Mutating a minibinder against a bacterial XRE family transcriptional regulator

The target is a bacterial XRE family transcriptional regulator with this sequence: MNSLDIETIRNQVRTLDYVRGTPAEVAMWREADAEARANLTIEGMDLTIGEQALFEMLRAEAVPPPLATAIVLKLLDHPDADPALPITPLARLKNLERGREEQ

The starting minibinder has this sequence: SLKDETVEFLSEVLRKESSREAARIISRILERYLSEGKLTKQEIIDILVKLIDRISSPVIGQFFLEMILGFAN

Folding the sequences together gives this model.
Amino acid sequence: MNSLDIETIRNQVRTLDYVRGTPAEVAMWREADAEARANLTIEGMDLTIGEQALFEMLRAEAVPPPLATAIVLKLLDHPDADPALPITPLARLKNLERGREEQ
Amino acid sequence: SLKDETVEFLSEVLRKESSREAARIISRILERYLSEGKLTKQEIIDILVKLIDRISSPVIGQFFLEMILGFAN
Repeated sequence: MNSLDIETIRNQVRTLDYVRGTPAEVAMWREADAEARANLTIEGMDLTIGEQALFEMLRAEAVPPPLATAIVLKLLDHPDADPALPITPLARLKNLERGREEQ
Repeated sequence: SLKDETVEFLSEVLRKESSREAARIISRILERYLSEGKLTKQEIIDILVKLIDRISSPVIGQFFLEMILGFAN
């Protein structure tokens, strides 16, 4: 997941109709994100730089945790993902990038 | 199935332990099942997706969400 993918996802998130977290809620969610990441590090499961950037972008857009979950499931094309959510799965983003060479 | 049994077992861990300790116990069990070949990465992701629906803690929810993305990598 590269910086171009992150910006594409950010633009899609900005099209969504959702209630943004308040500054206090976002601060709390950022603290939760930091604690979760520290626990992953203790377990030897470090996120990649791209994965960290994804969650940092979601908090910058004030995305609440339930919507962040829905977005991640859509990005992974999980069977339980919301089919109405207009988020392009990562595999399709990479295909589009490769296919655009032919224009 | 082992996947379904694992969901119910780990749901009990979430109910009985503090949120932080439960998350760490769950991650270690799932990593062990993967390393032992008892579950695939996709089965672990499916388990975590089912468990995240039962979580109200933002910290634990985020921990599970980050595990889902990490196992998918």

All structures and changes in binding described here are computed, not measured.

The first candidate carries V59Y in the binder's fourth helix, where Val59 rests against the target's Ala32 and Glu35. If you make this mutation, predicted binding stays put. The tyrosine keeps Glu35, trades Ala32 for Ala36 and hydrogen bonds to the target's Asn39, apparently an even exchange. The starting sequence remains the working design.

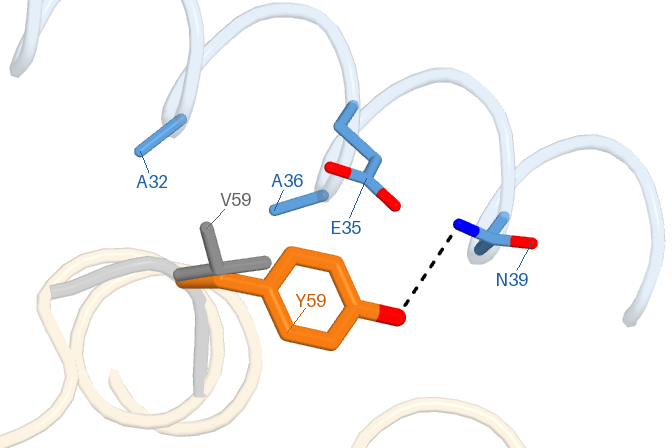
V59Y, with the old side chain in gray, the new one in orange, and target residues Ala32, Glu35, Ala36 and Asn39 in blue. Dashes in these pictures mark polar contacts in a single prediction; the description keeps to bonds found in a majority of the models.

Q42N shortens Gln42, a residue of the binder's third helix that only grazes the target's His78. When introduced, it has essentially no effect on predicted binding. The asparagine makes no lasting contact, so this position seems to contribute little, and Gln42 stays.

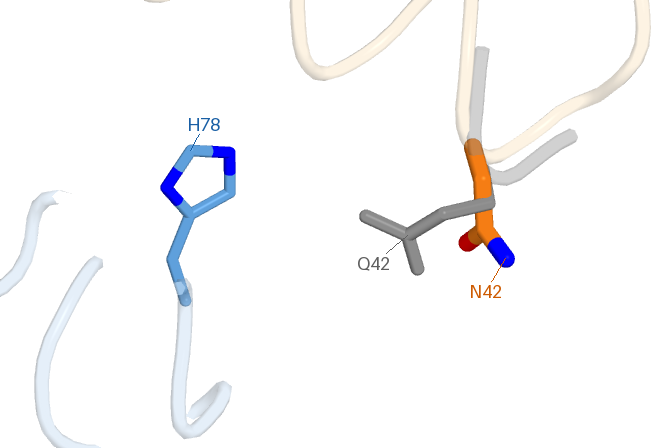
Q42N beside the target's His78.

In the binder's second helix, R24L replaces an arginine that brushes the target's Asn39, Ile42 and Glu43. The candidate is expected to bind about as tightly as the working design. Leucine settles against Asn39 and Glu43, but the binder's Glu31 loses touch with the target's Met45, which may cancel any gain. The mutation is set aside.

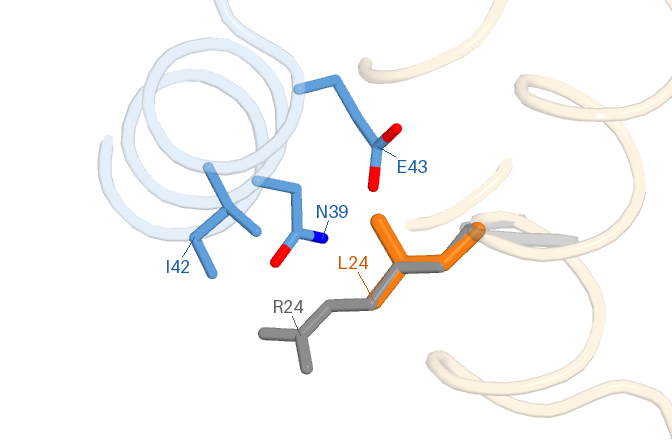
R24L with target residues Asn39, Ile42 and Glu43.

G70I adds a side chain in the fourth helix, where the binder's Gly70 scarcely reaches the target's Glu51. Make this mutation and predicted binding goes up sharply. Ile70 lies against Met45, Asp46 and Leu47 in a target loop. Among other shifts, the binder's Glu66 gains a salt bridge to the target's Arg37, while the binder's Arg20 loses its bridge to Glu35. The likely explanation is that isoleucine covers nonpolar surface that glycine leaves open, and replacing a flexible glycine may also steady the helix. This candidate becomes the working design.

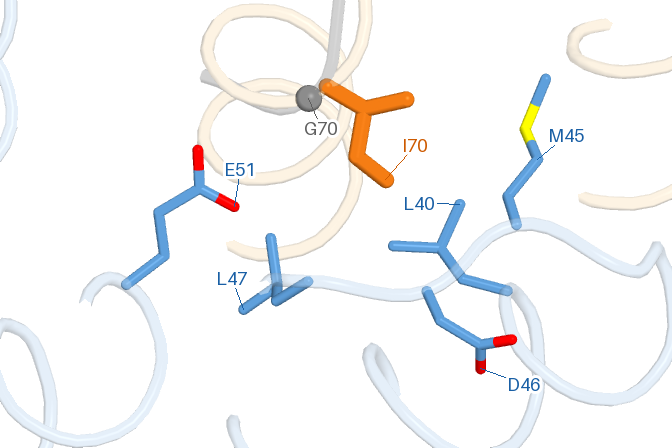
G70I among target residues Leu40, Met45, Asp46, Leu47 and Glu51.

Q62M alters a glutamine in the same binder helix that touches the target's Asp33, Ala36 and Phe55 and hydrogen bonds to its Arg59. Introduced into the working design, it impairs predicted binding. Methionine keeps Asp33 and Phe55 but loses Ala36 and the hydrogen bond, and the binder's Glu66 now sits near the like-charged Asp33. A polar amide probably suits this partly charged patch better, so Gln62 is retained.

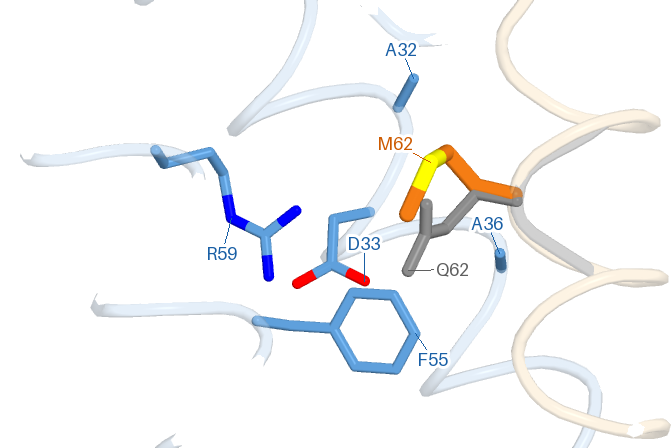
Q62M with target residues Asp33, Ala36, Phe55 and Arg59.

One position along, F63M replaces the binder's Phe63, which leans on the target's Leu40. The prediction is that this leaves the binder holding the target more tightly. Met63 contacts the target's Ala36 and Asn39 instead, and the binder's Ser19 gains hydrogen bonds to Glu35 and Asn39. A flexible nonpolar chain may fit against this target helix more easily than a rigid ring does. F63M joins G70I in the working design.

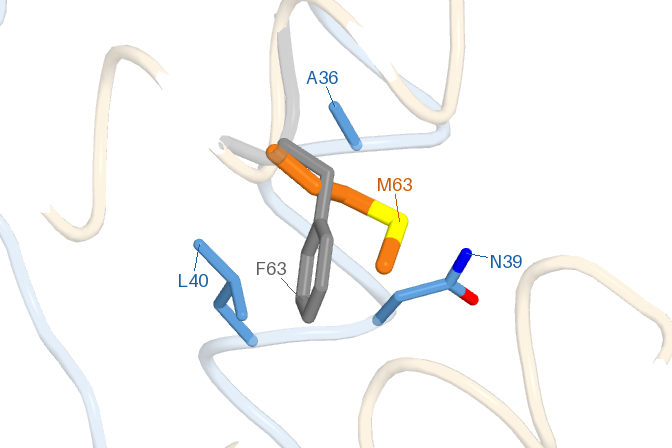
F63M beside target residues Ala36, Asn39 and Leu40.

L69F enlarges the binder's Leu69, which sits in the fourth helix against the target's Glu51, Phe55, Val72 and Leu76. If you make it, modelled binding goes down. Phenylalanine keeps those partners and also reaches the target's Met1, Leu54 and Leu90, so the contacts alone do not explain the drop. The ring may be too bulky for a site that leucine already fills. Leu69 stays.

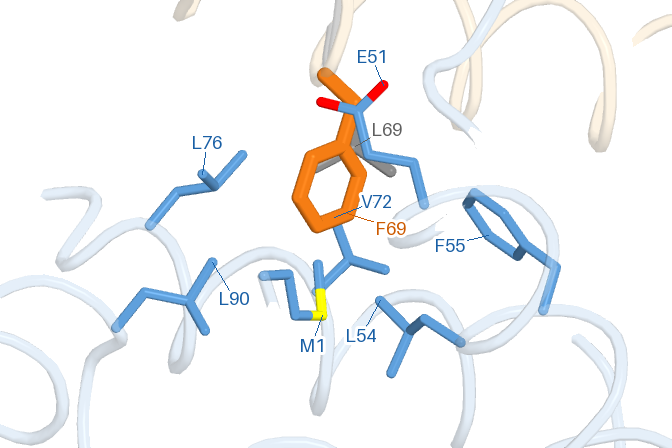
L69F among target residues Met1, Glu51, Leu54, Phe55, Val72, Leu76 and Leu90.

In the third helix, D46Y replaces the binder's Asp46, a hydrogen bond partner of the target's His78. When introduced, this mutation weakens computed binding. Tyrosine finds no stable contact with the target, so the candidate seems to give up a useful polar interaction for little in return. The working design keeps its aspartate.

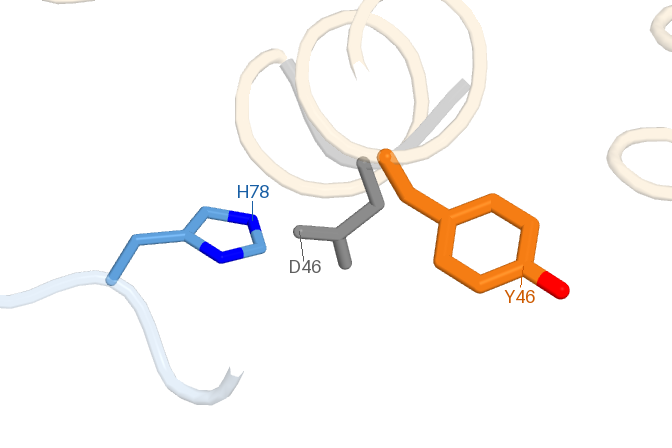
D46Y beside the target's His78.

M63Q revisits the binder's Met63, which rests on the target's Ala36 and Asn39. This candidate is expected to bind less tightly. Glutamine keeps both contacts, adds the target's Leu40 and hydrogen bonds to Asn39, but that bond may not repay the cost of stripping water from an amide. Together with the phenylalanine result, this suggests a preference for a side chain that is both flexible and nonpolar. Met63 is kept.

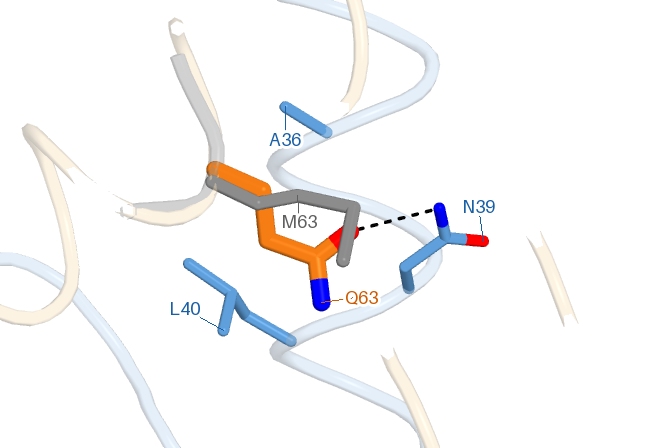
M63Q with target residues Ala36, Asn39 and Leu40.

E66I removes a charge from the fourth helix, where the binder's Glu66 forms a salt bridge with the target's Arg37 and touches its Leu47 and Phe55. Make this mutation and predicted binding holds about level. Isoleucine spreads over the target's Ala36, Arg37, Leu40, Leu47 and Phe55, while the binder's Ile70 slips off Leu47. Broader packing plausibly offsets the lost salt bridge. The working design is unchanged.

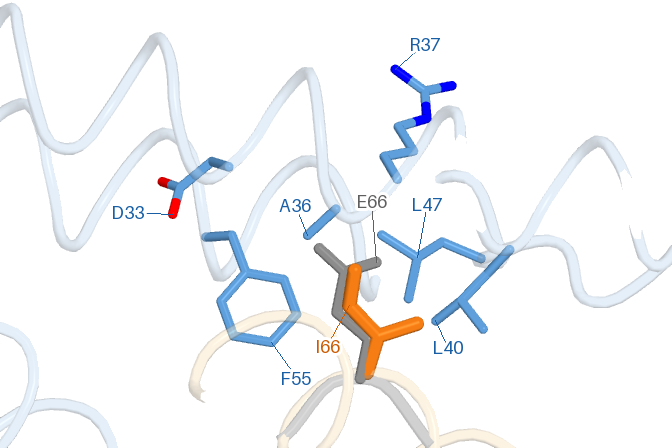
E66I among target residues Ala36, Arg37, Leu40, Leu47 and Phe55.

S35E puts a charge on the binder's second helix at Ser35, which has no persistent contact with the target. Once introduced, it has no appreciable effect on modelled binding. Glutamate finds no partner on the target either, presumably because the position lies outside the interface. It is not carried forward.

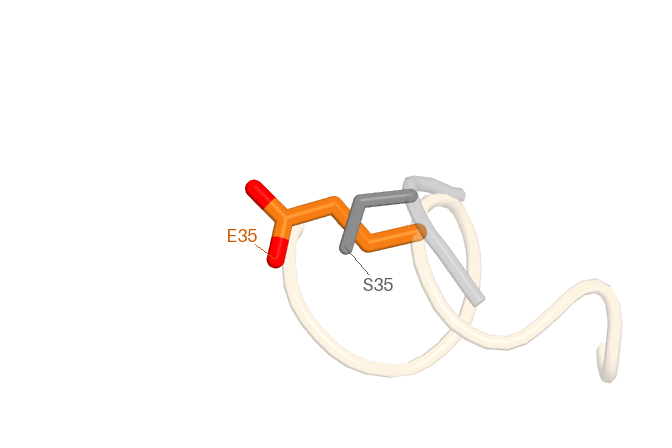
S35E, with no target residue near enough to be drawn.

L65G strips the side chain from the binder's Leu65, which nestles against the target's Phe55, Ala68, Thr69 and Val72. The resulting binder is predicted to hold the target less tightly. Glycine only skims Phe55, Thr69 and Val72, and the binder's Ser19 loses its hydrogen bonds to the target. The mutation probably leaves a gap in a largely hydrophobic patch and loosens the fourth helix, so Leu65 stays.

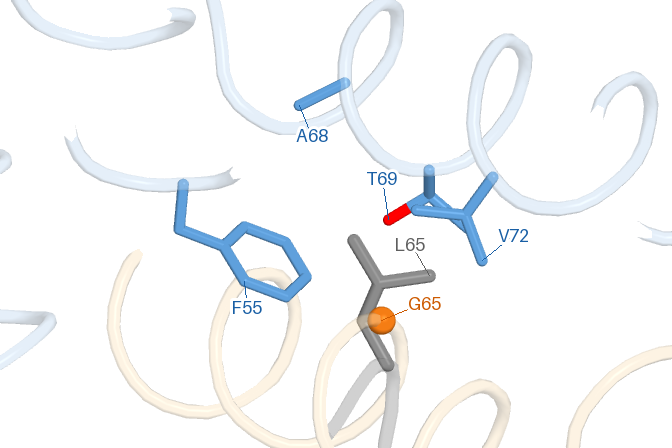
L65G with target residues Phe55, Ala68, Thr69 and Val72.

In the second helix, S27R replaces the binder's Ser27, which touches the target's Met45. If you make this mutation, computed binding falls. Arginine keeps Met45 and forms a salt bridge with the target's Glu43. However, the binder's Ser19 lets go of the target's Glu35 and Asn39, and the binder's Ala23 also parts from Asn39. The larger side chain may nudge the helix out of position. Ser27 is retained.

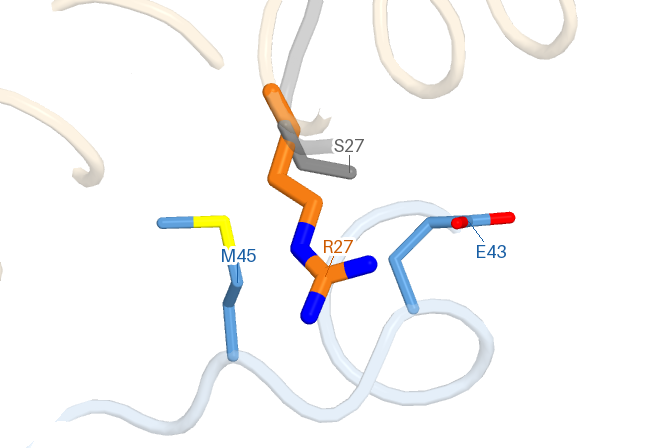
S27R beside target residues Glu43 and Met45.

A72M lengthens the binder's Ala72, which meets the target's Leu76 from the end of the fourth helix. When introduced, it makes little difference to predicted binding. Methionine still touches only Leu76, suggesting that the extra length finds nothing more to grip. The working design keeps alanine.

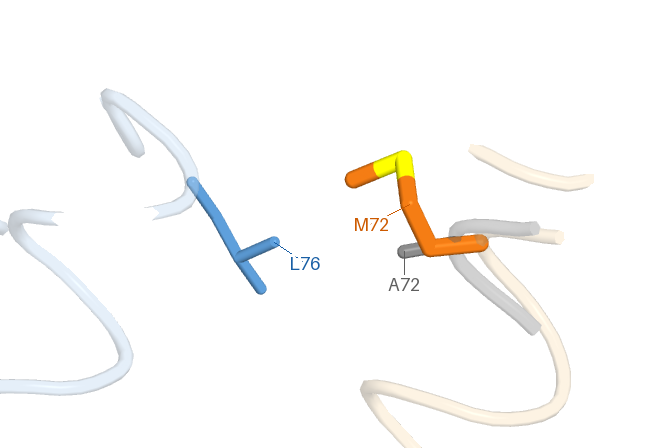
A72M beside the target's Leu76.

I45F places a ring in the third helix, where the binder's Ile45 makes only glancing contact with the target's His78. The expected result is looser binding. Phenylalanine lies against both Leu76 and His78 of the target, so the contacts offer no clear reason. It might disturb the packing of the binder's own helices. Ile45 stays.

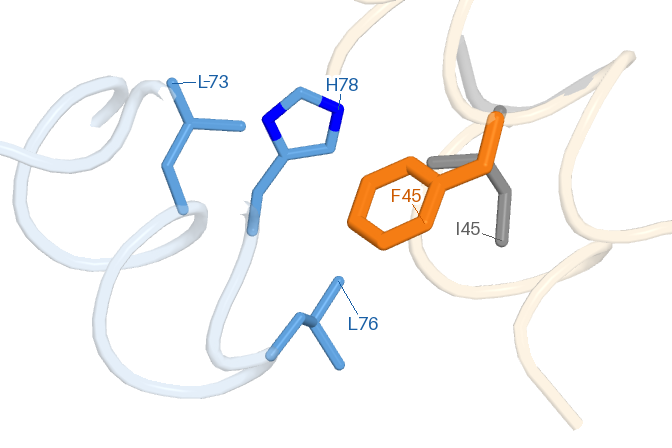
I45F with target residues Leu73, Leu76 and His78.

A23E changes the binder's Ala23, a second-helix residue lying against the target's Asn39. Make this mutation and predicted binding drops. Glutamate hydrogen bonds to Asn39, but the binder's Ser19 loses its bonds to both Asn39 and Glu35. A long, charged side chain probably fits poorly where the helices approach closely, and the mutation is discarded.

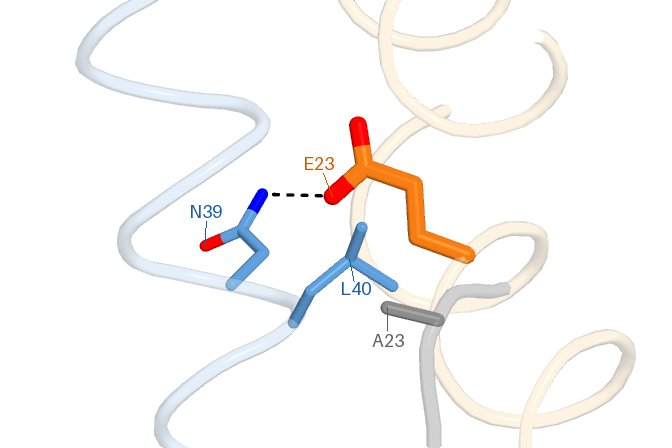
A23E beside target residues Asn39 and Leu40.

S27N returns to the binder's Ser27 and its contact with the target's Met45. Introduced into the working design, it impairs modelled binding. Asparagine still touches Met45, but the binder's Ser19 and Ala23 lose their hold on the target, as they do with S27R. Since a charged and a neutral replacement behave alike, size is the likelier problem. Serine stays.

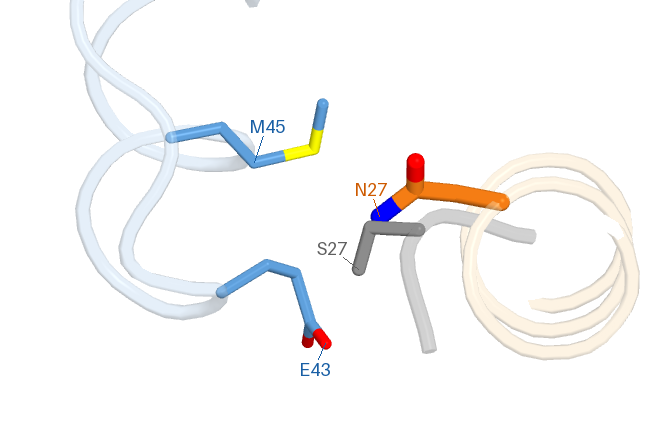
S27N with target residues Glu43 and Met45.

R20N shortens the binder's Arg20, which reaches from the second helix to the target's Asn39. This candidate is predicted to bind about as tightly as before. Asparagine keeps Asn39 and hydrogen bonds to the target's Glu35, while the binder's Arg24 picks up Asn39 and Ile42. These gains may make up for the contacts that the binder's Ser19 and Ala23 again lose. The mutation is not adopted.

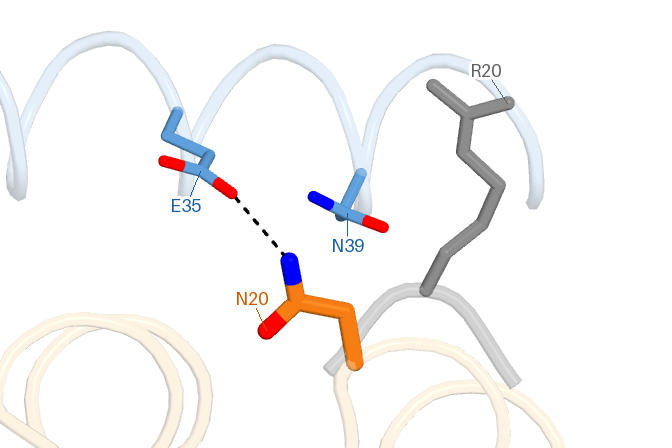
R20N beside target residues Glu35 and Asn39.

The best design of the series carries G70I and F63M and is predicted to bind far better than the starting one. Its sequence is: SLKDETVEFLSEVLRKESSREAARIISRILERYLSEGKLTKQEIIDILVKLIDRISSPVIGQMFLEMILIFAN

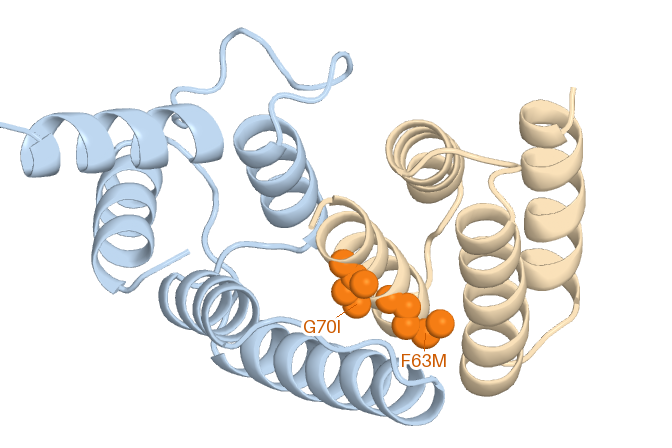
The whole final complex, with the target in pale blue, the binder in pale orange and the binder's Met63 and Ile70 side chains as orange spheres.

For this target, the predictions favor an interface carried mainly by well-fitted nonpolar side chains on the binder's fourth helix. Isoleucine at position 70 covers the target loop from Met45 to Leu47, and a flexible methionine at 63 lies along the target's Ala36 and Asn39. Leucines at 65 and 69 meet the patch around the target's Phe55 and Val72. Around this core, the predictions favor keeping the binder's polar Gln62, along with its Asp46 for the hydrogen bond to the target's His78. They also favor small residues at binder positions 23 and 27, which seem to let the second helix sit close.

The substitutions tried at binder positions 20, 24, 35, 42, 59, 66 and 72 are tolerated but bring no predicted gain. Those to avoid are glycine at 65 or 70, the aromatic rings tried at 45, 46, 63 and 69, methionine at 62, glutamine at 63, and larger side chains at 23 or 27. Several of these add contacts and still lower predicted binding, so a side chain's size and polarity appear to matter more here than how many target residues it reaches.